Researcher: The target is a DUF4351 domain-containing protein from Cylindrospermopsis: MVIRQLTRRLGELSERRVGQIRQLSVPQLEELAESLLDFRQVSDLEAWLKDAEKSNDLKPQVDIQNGNQLDV

The starting antibody Fv, numbered sequentially along each chain, is: VH: QVQLVQSGAEVKKPGASVKVSCRASGYISKMDILHWVRQAPGQGLEWMGWSLPGNGLTNYTQKFQGRVTLTTDTSINTAYMELSRLRPDDTAVYYCAREDFRGGGSDRLDPWGQGTLVTVSS VL: QSVLTQPPSASGSPGQSVTISCTGTSNDVEDLDYVSWYQHHPGKAPKLMIYEVSKRPSGVPDRFSGSKSGNTASLTVSGLQAEDEADYYCNSFASNDTVVFGGGTKLTVL

The two are predicted to dock like this:
Amino acid sequence: MVIRQLTRRLGELSERRVGQIRQLSVPQLEELAESLLDFRQVSDLEAWLKDAEKSNDLKPQVDIQNGNQLDV
Amino acid sequence: QVQLVQSGAEVKKPGASVKVSCRASGYISKMDILHWVRQAPGQGLEWMGWSLPGNGLTNYTQKFQGRVTLTTDTSINTAYMELSRLRPDDTAVYYCAREDFRGGGSDRLDPWGQGTLVTVSS
Amino acid sequence: QSVLTQPPSASGSPGQSVTISCTGTSNDVEDLDYVSWYQHHPGKAPKLMIYEVSKRPSGVPDRFSGSKSGNTASLTVSGLQAEDEADYYCNSFASNDTVVFGGGTKLTVL
Repeated sequence: MVIRQLTRRLGELSERRVGQIRQLSVPQLEELAESLLDFRQVSDLEAWLKDAEKSNDLKPQVDIQNGNQLDV
Repeated sequence: QVQLVQSGAEVKKPGASVKVSCRASGYISKMDILHWVRQAPGQGLEWMGWSLPGNGLTNYTQKFQGRVTLTTDTSINTAYMELSRLRPDDTAVYYCAREDFRGGGSDRLDPWGQGTLVTVSS
Repeated sequence: QSVLTQPPSASGSPGQSVTISCTGTSNDVEDLDYVSWYQHHPGKAPKLMIYEVSKRPSGVPDRFSGSKSGNTASLTVSGLQAEDEADYYCNSFASNDTVVFGGGTKLTVL
């Protein structure tokens, strides 16, 4: 759904960008759906994805040094 | 900063497979992309493919399609490159590199692993 | 052959400037808006010198600069020093989201 809306506004997205969008959480996808209304070019999406990673400060995937795992 | 540490050198016979590991010393972001690049003796850098951690998405150069498999085990912060049906001309140093999406800019490979020599000889 | 063409060699004396070119030779890499440059000393990992045509990562001296004109990107190394002797590779993403390296340029400091 969001990918279809982005494609209509920005044209065909690269595989890397589609893959990154598909990794977003439901709350992040809801934020993207609102923000994409203001996008005019692919670089707007790229900037949003960079900021979303910072604001989505979920626990790291894994800290594997010494076999230690962190909760997500 | 993040460091990428690769597995040690390997000697293989033609027809075998090799699996090179690339472990990050920090966290691999879901948004980062891991690339594999090789350099055969006397030749330039040759891109093999990329993988996106977490969902398994990959893209390979046509030359390696069907022989290379890139995987990530996020539980141990490690990426793998497996190359099958090895030939003597697969002898090369194999590098992993991170495409750092979060750092200012796109489409840049930083850091690189130290490289893994794979020797294929009959 | 590479779709990014570099001269196989370049040379200069200490203190001089050298420019290494990187020309897109297919539709897949024509715009070169995201060209990166890598320095590679034998036995070491490649090092990012320039990204996004002209940006330097932290720790790269300002005597390394990048530019583009049309389908040709350029790396300029001014104030040449002995440690600049290395192989230099340009890099770009192609259409279909694959990656291309130039063939490399061996820079010799005379």

Modeller: Every structure and outcome here comes from computation, not from measurement.

Researcher: The first candidate swaps heavy methionine 31 to tyrosine and heavy phenylalanine 101 to asparagine. Met31 touches target Gln20, Leu24 and Glu53, while Phe101 lies against Arg17, Gln20, Leu49 and Lys50. Would you expect this to destabilise the complex?

Modeller: Yes, it is likely much less stable. No reliable pose emerges. Asparagine may be too small and polar to replace the ring, though Tyr31 could also be responsible.

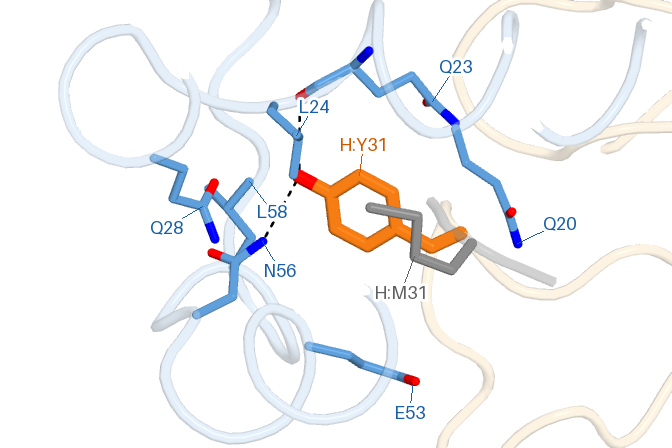
Heavy methionine 31 to tyrosine near target Gln20, Leu24 and Glu53, with the old side chain gray, the new orange and the target blue. Throughout, dashed lines are the polar contacts of just the one model drawn; a bond that most other predictions lack is treated as absent in the text.

Researcher: Next come heavy leucine 52 to isoleucine and light phenylalanine 93 to arginine. Leu52 rests on target Gly19, Gln20 and Gln23, and Phe93 on Arg16. In which direction do these push binding?

Modeller: Sharply downward, in the prediction. The binder's placement becomes uncertain. Arg93 might repel Arg16, and isoleucine's branching might fit the helix poorly.

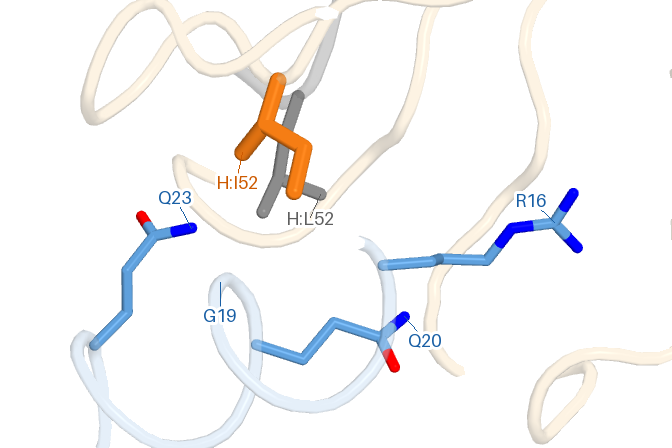
Heavy leucine 52 to isoleucine beside target Gly19, Gln20 and Gln23.

Researcher: Take heavy phenylalanine 101 to lysine, heavy glycine 105 to tyrosine and light aspartate 97 to threonine. Phe101 has its usual neighbours, and Gly105 grazes target Lys50. Asp97 salt-bridges Arg16 and hydrogen-bonds to the Glu15 and Arg16 backbone. Is association disrupted?

Modeller: Yes, severely, the model suggests. There is no convincing pose. Adding a positive charge near Arg17 and Lys50 while removing a partner of Arg16 probably suits this basic surface badly.

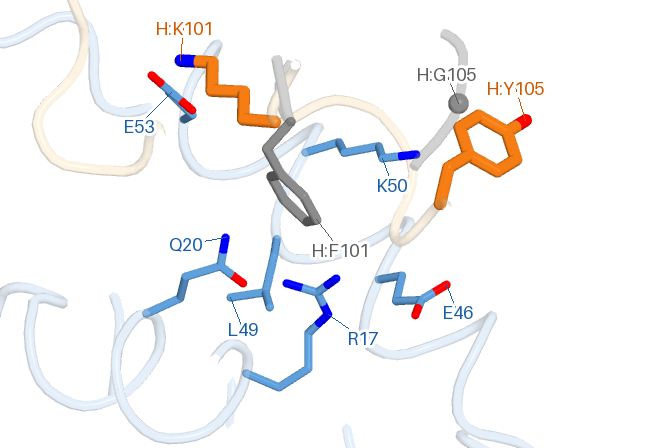
Heavy phenylalanine 101 to lysine and glycine 105 to tyrosine, overlaid on the earlier pose near target Arg17, Leu49 and Lys50.

Researcher: Consider heavy arginine 102 to valine with light aspartate 31 to arginine. Arg102 leans on target Glu53, and Asp31 has no steady contact. Is the binder stickier?

Modeller: Yes, it is predicted to be stickier, and becomes the running best. Val102 meets both Glu53 and Lys54, and heavy Tyr27 gains a hydrogen bond to Glu53. A compact, neutral residue may sit better near the target's lysines. Arg31 makes no lasting contact, but could still contribute.

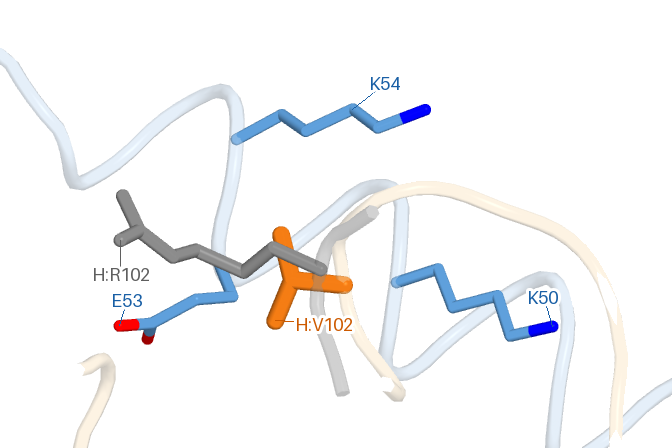
Heavy arginine 102 to valine beside target Lys50, Glu53 and Lys54.

Researcher: On that background, take heavy asparagine 55 to aspartate, valine 102 to serine and glycine 103 to serine. Asn55 touches target Gln23 and hydrogen-bonds to Gly19's backbone, Val102 covers Glu53 and Lys54, and Gly103 sits free. Would you expect destabilisation?

Modeller: Yes, the complex is likely greatly destabilised. Asp55 keeps Gln23 but loses the Gly19 bond, plausibly because its side chain cannot donate one. Both serines only brush the target. Heavy Tyr27 and Ser29 lose their bonds to Glu53, and heavy Asp32 brings a like charge near it. A new salt bridge from heavy Glu99 to Arg17 apparently cannot compensate.

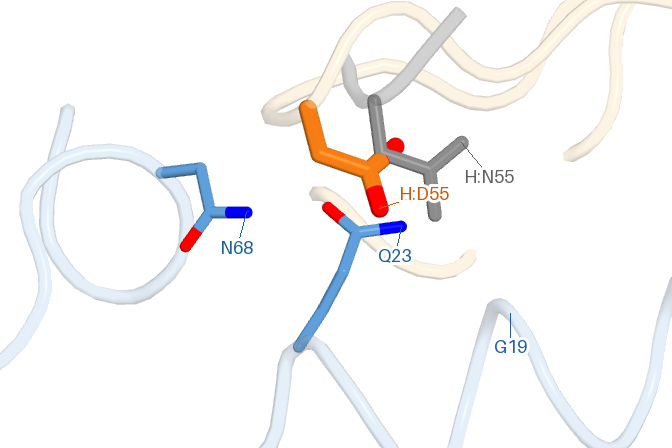
Heavy asparagine 55 to aspartate near target Gly19 and Gln23.

Researcher: Now heavy glycine 54 to glutamine, heavy phenylalanine 101 to histidine and light aspartate 97 to tyrosine. Gly54 skims target Gln23. In the running best, Phe101 also reaches Glu46, and Asp97 also bonds to Ser14. Which way does binding go?

Modeller: Predicted binding falls steeply, with no dependable pose. Tyrosine cannot form the Arg16 salt bridge, and histidine offers a smaller, more polar ring. Either could matter.

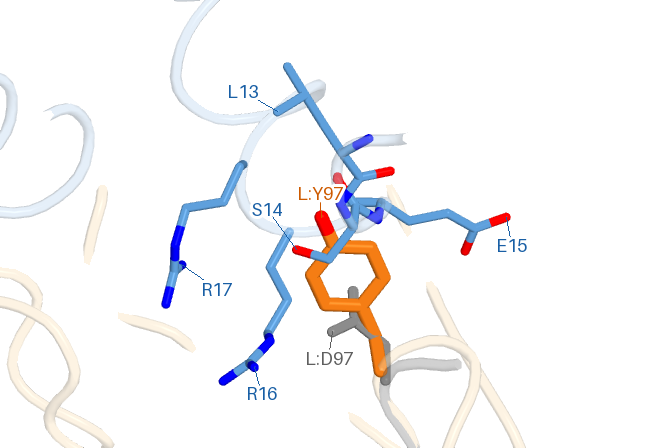
Light aspartate 97 to tyrosine, overlaid on the earlier pose near target Ser14, Glu15 and Arg16.

Researcher: Suppose light aspartate 97 to tyrosine comes with heavy isoleucine 33 to tyrosine. Both original residues contact target Arg16. Does that disrupt association?

Modeller: Yes, the computed association is far weaker, and the arrangement is unresolved. Two bulky rings may crowd Arg16 just as it loses an acidic partner.

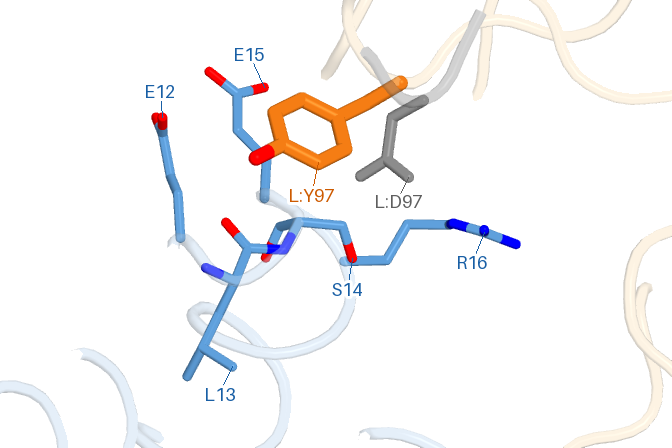
Light aspartate 97 to tyrosine, placed on the earlier pose beside target Glu15 and Arg16.

Researcher: Does heavy proline 53 to phenylalanine make the binder stickier? Pro53 only grazes target Gln23.

Modeller: Yes, it is expected to be stickier, and this swap joins the running best. Phe53 has no steady target contact. Heavy Asn55 trades its Gly19 bond for one from its own backbone to Gln23, while heavy Met31 leaves Leu24 and heavy Gly105 loses a bond to Lys50. The loop may settle differently, but the contacts don't explain the gain.

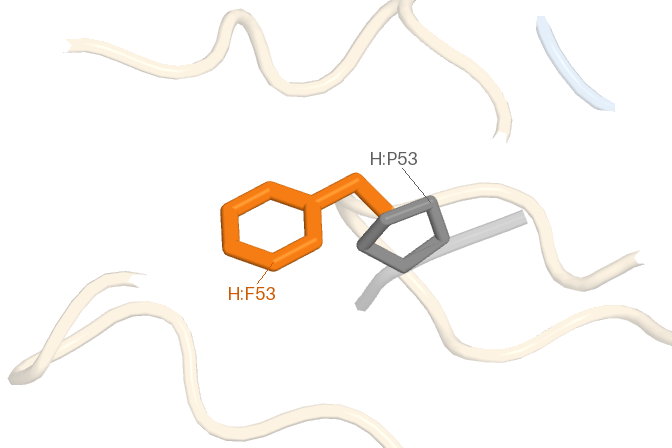
Heavy proline 53 to phenylalanine, with no target residue close enough to draw.

Researcher: What about light aspartate 97 to lysine alone? Asp97 still holds target Arg16 and the adjoining backbone. Would that destabilise the complex?

Modeller: Yes, a large loss of stability is likely. Lys97 merely rests on Glu15, without the salt bridge or hydrogen bonds. This isolated swap suggests the position needs a negative charge, which threonine and tyrosine also lack.

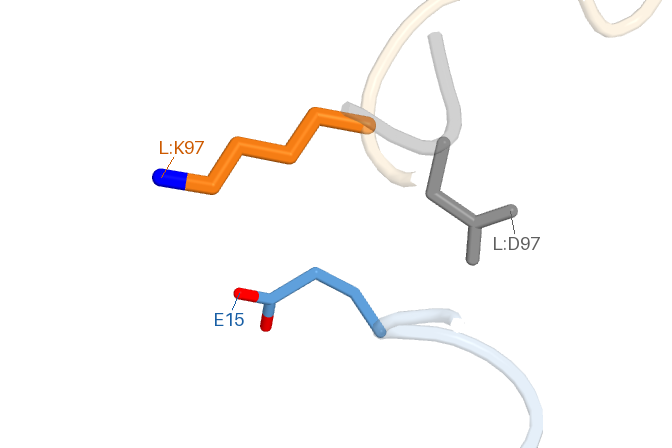
Light aspartate 97 to lysine near target Glu15, with the earlier binder overlaid on the new pose.

Researcher: Next are heavy glutamate 99 to tryptophan, valine 102 to proline and glycine 104 to tyrosine. Glu99 salt-bridges target Arg16, Val102 meets Glu53 and Lys54, and Gly104 brushes Lys50. Where do these push binding?

Modeller: Far downward, as modelled, leaving no trustworthy pose. Arg16 loses another acid, and proline and tyrosine may distort this heavy loop. Their effects can't be separated.

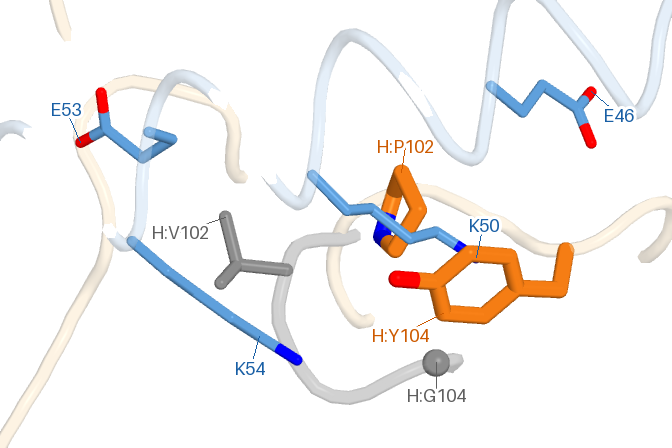
Heavy valine 102 to proline and glycine 104 to tyrosine, overlaid on the earlier pose near target Lys50, Glu53 and Lys54.

Researcher: Take heavy asparagine 55 to arginine and phenylalanine 101 to methionine. Asn55 engages target Gln23, and Phe101 spans Arg17, Gln20, Glu46, Leu49 and Lys50. Is association disrupted?

Modeller: Yes, the prediction is for major disruption, with no clear placement. Methionine is hydrophobic but lacks a flat face, and arginine may be too long beside Gln23.

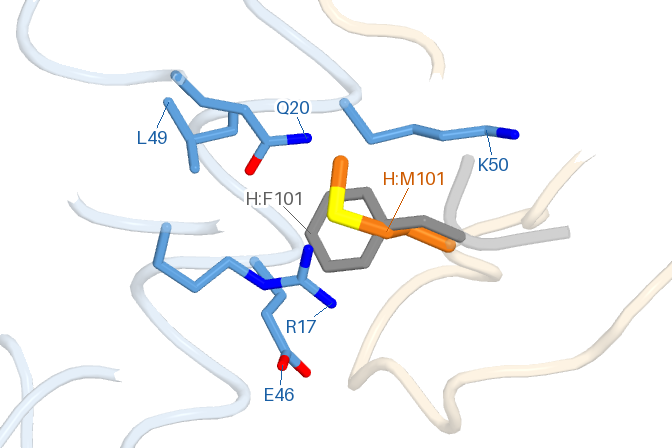
Heavy phenylalanine 101 to methionine among target Arg17, Gln20, Leu49 and Lys50.

Researcher: How about heavy methionine 31 to valine and isoleucine 33 to lysine? Met31 contacts target Gln20 and Glu53, and Ile33 flanks Arg16. Is this stickier?

Modeller: No, it is predicted to be much less sticky, and the pose is uncertain. Lys33 could repel Arg16, while valine may lack methionine's reach.

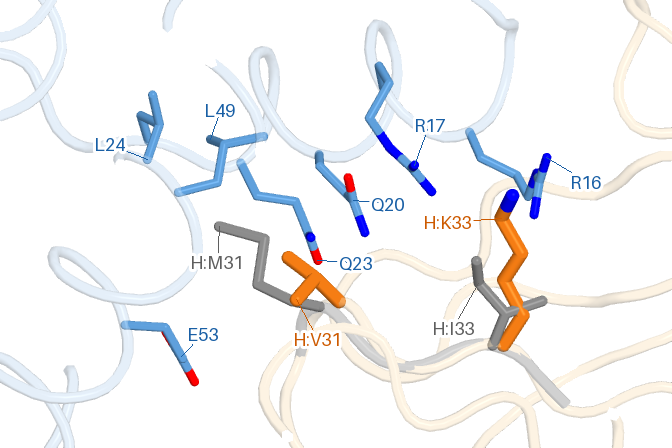
Heavy methionine 31 to valine and isoleucine 33 to lysine, overlaid on the earlier pose near target Arg16, Gln20 and Glu53.

Researcher: Consider heavy isoleucine 28 to valine, asparagine 55 to aspartate and phenylalanine 101 to isoleucine. Ile28 has no steady contact, Asn55 bonds to target Gln23, and Phe101 bridges two target helices. Would you expect destabilisation?

Modeller: Yes, probably severe destabilisation, with no credible pose. Isoleucine may cover less of the site than the ring does, though Asp55 also appeared in an earlier loss.

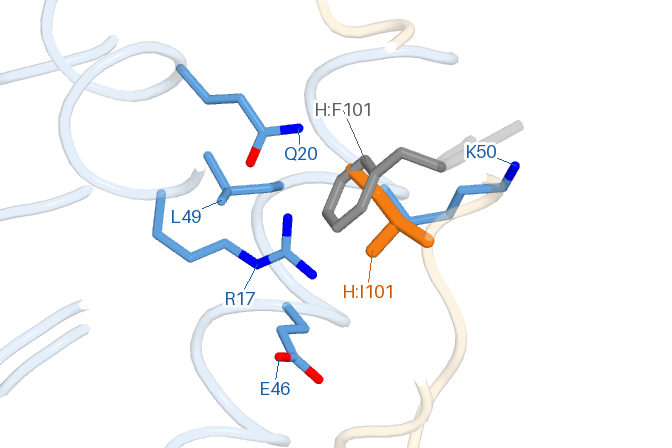
Heavy phenylalanine 101 to isoleucine near target Arg17, Glu46, Leu49 and Lys50.

Researcher: Now heavy lysine 30 to histidine, leucine 57 to threonine and phenylalanine 101 to tryptophan. Lys30 touches target Gln23 and Glu53, Leu57 skims Glu15 and Gly19, and Phe101 lies between the helices. Which way does binding move?

Modeller: Strongly downward, by prediction. Trp101 keeps the same neighbours, but the pose shifts and heavy Val102 leaves Glu53 and Lys54. His30 retains only the backbone bond to Gln23, and Thr57 grazes Gly19. The larger ring may displace the binder, though it isn't tested alone.

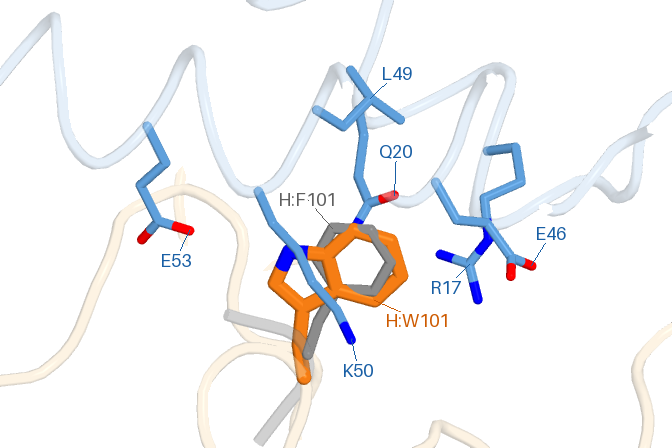
Heavy phenylalanine 101 to tryptophan among target Arg17, Gln20, Leu49 and Lys50.

Researcher: Take heavy serine 29 to proline, heavy leucine 57 to alanine and light glutamate 30 to arginine. Ser29 hydrogen-bonds to target Glu53, Leu57 skims Glu15 and Gly19, and Glu30 makes no steady contact. Do these disrupt association?

Modeller: No, predicted association improves, and all three swaps are kept. Pro29 rests on Glu53 without the hydrogen bond, but the heavy Lys30 and Met31 backbones now bond to Glu53. Proline may hold the loop in a suitable shape. Lys30 loses some packing, and heavy Asn59 loses its bond to Glu15. Ala57 and Arg30 make little or no contact, yet no single swap can be credited.

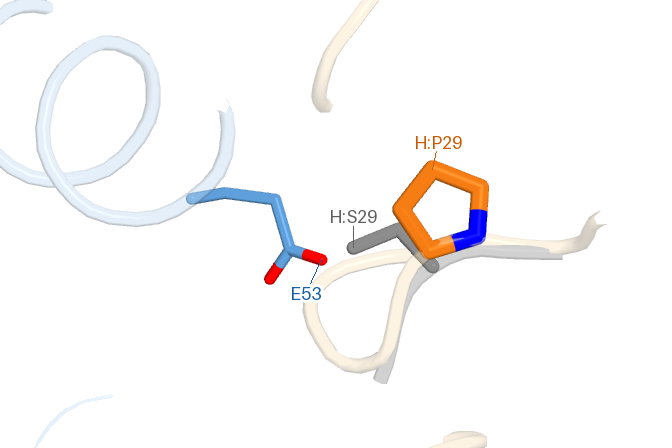
Heavy serine 29 to proline beside target Glu53.

Researcher: Which design is best overall?

Modeller: This latest one, predicted to be far better than the start: VH: QVQLVQSGAEVKKPGASVKVSCRASGYIPKMDILHWVRQAPGQGLEWMGWSLFGNGATNYTQKFQGRVTLTTDTSINTAYMELSRLRPDDTAVYYCAREDFVGGGSDRLDPWGQGTLVTVSS VL: QSVLTQPPSASGSPGQSVTISCTGTSNDVRRLDYVSWYQHHPGKAPKLMIYEVSKRPSGVPDRFSGSKSGNTASLTVSGLQAEDEADYYCNSFASNDTVVFGGGTKLTVL

It carries heavy Pro29, Phe53, Ala57 and Val102, plus light Arg30 and Arg31.

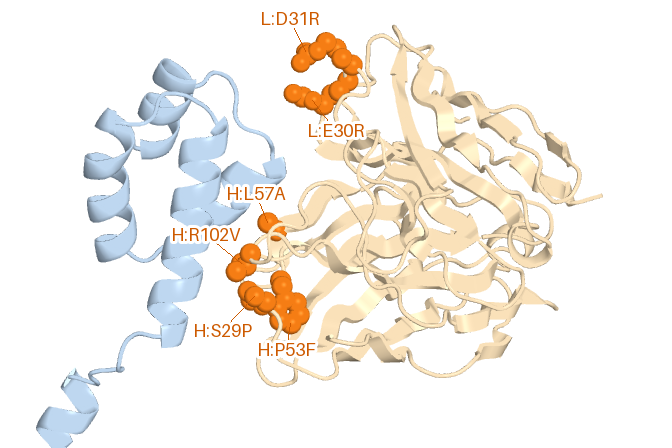
The final complex, with the target pale blue, the binder pale orange and changed side chains as orange spheres.

Researcher: What does this target want from a binder?

Modeller: The predictions favor surrounding target Arg16 with acids at heavy Glu99, heavy Asp107 and light Asp97, and with nonpolar surfaces at heavy Ile33, heavy Trp50 and light Phe93. They favor heavy Phe101 between the helices, and heavy Leu52 and Asn55 along target Gly19 to Gln23. Around target Glu53, they favor compact heavy Pro29 and Val102, with hydrogen bonds from heavy Tyr27 and the Lys30 and Met31 backbone.

They argue against positive charges or extra bulk beside Arg16, and against losing its acids. Every candidate replacing Phe101 also fares much worse, though always with other swaps present.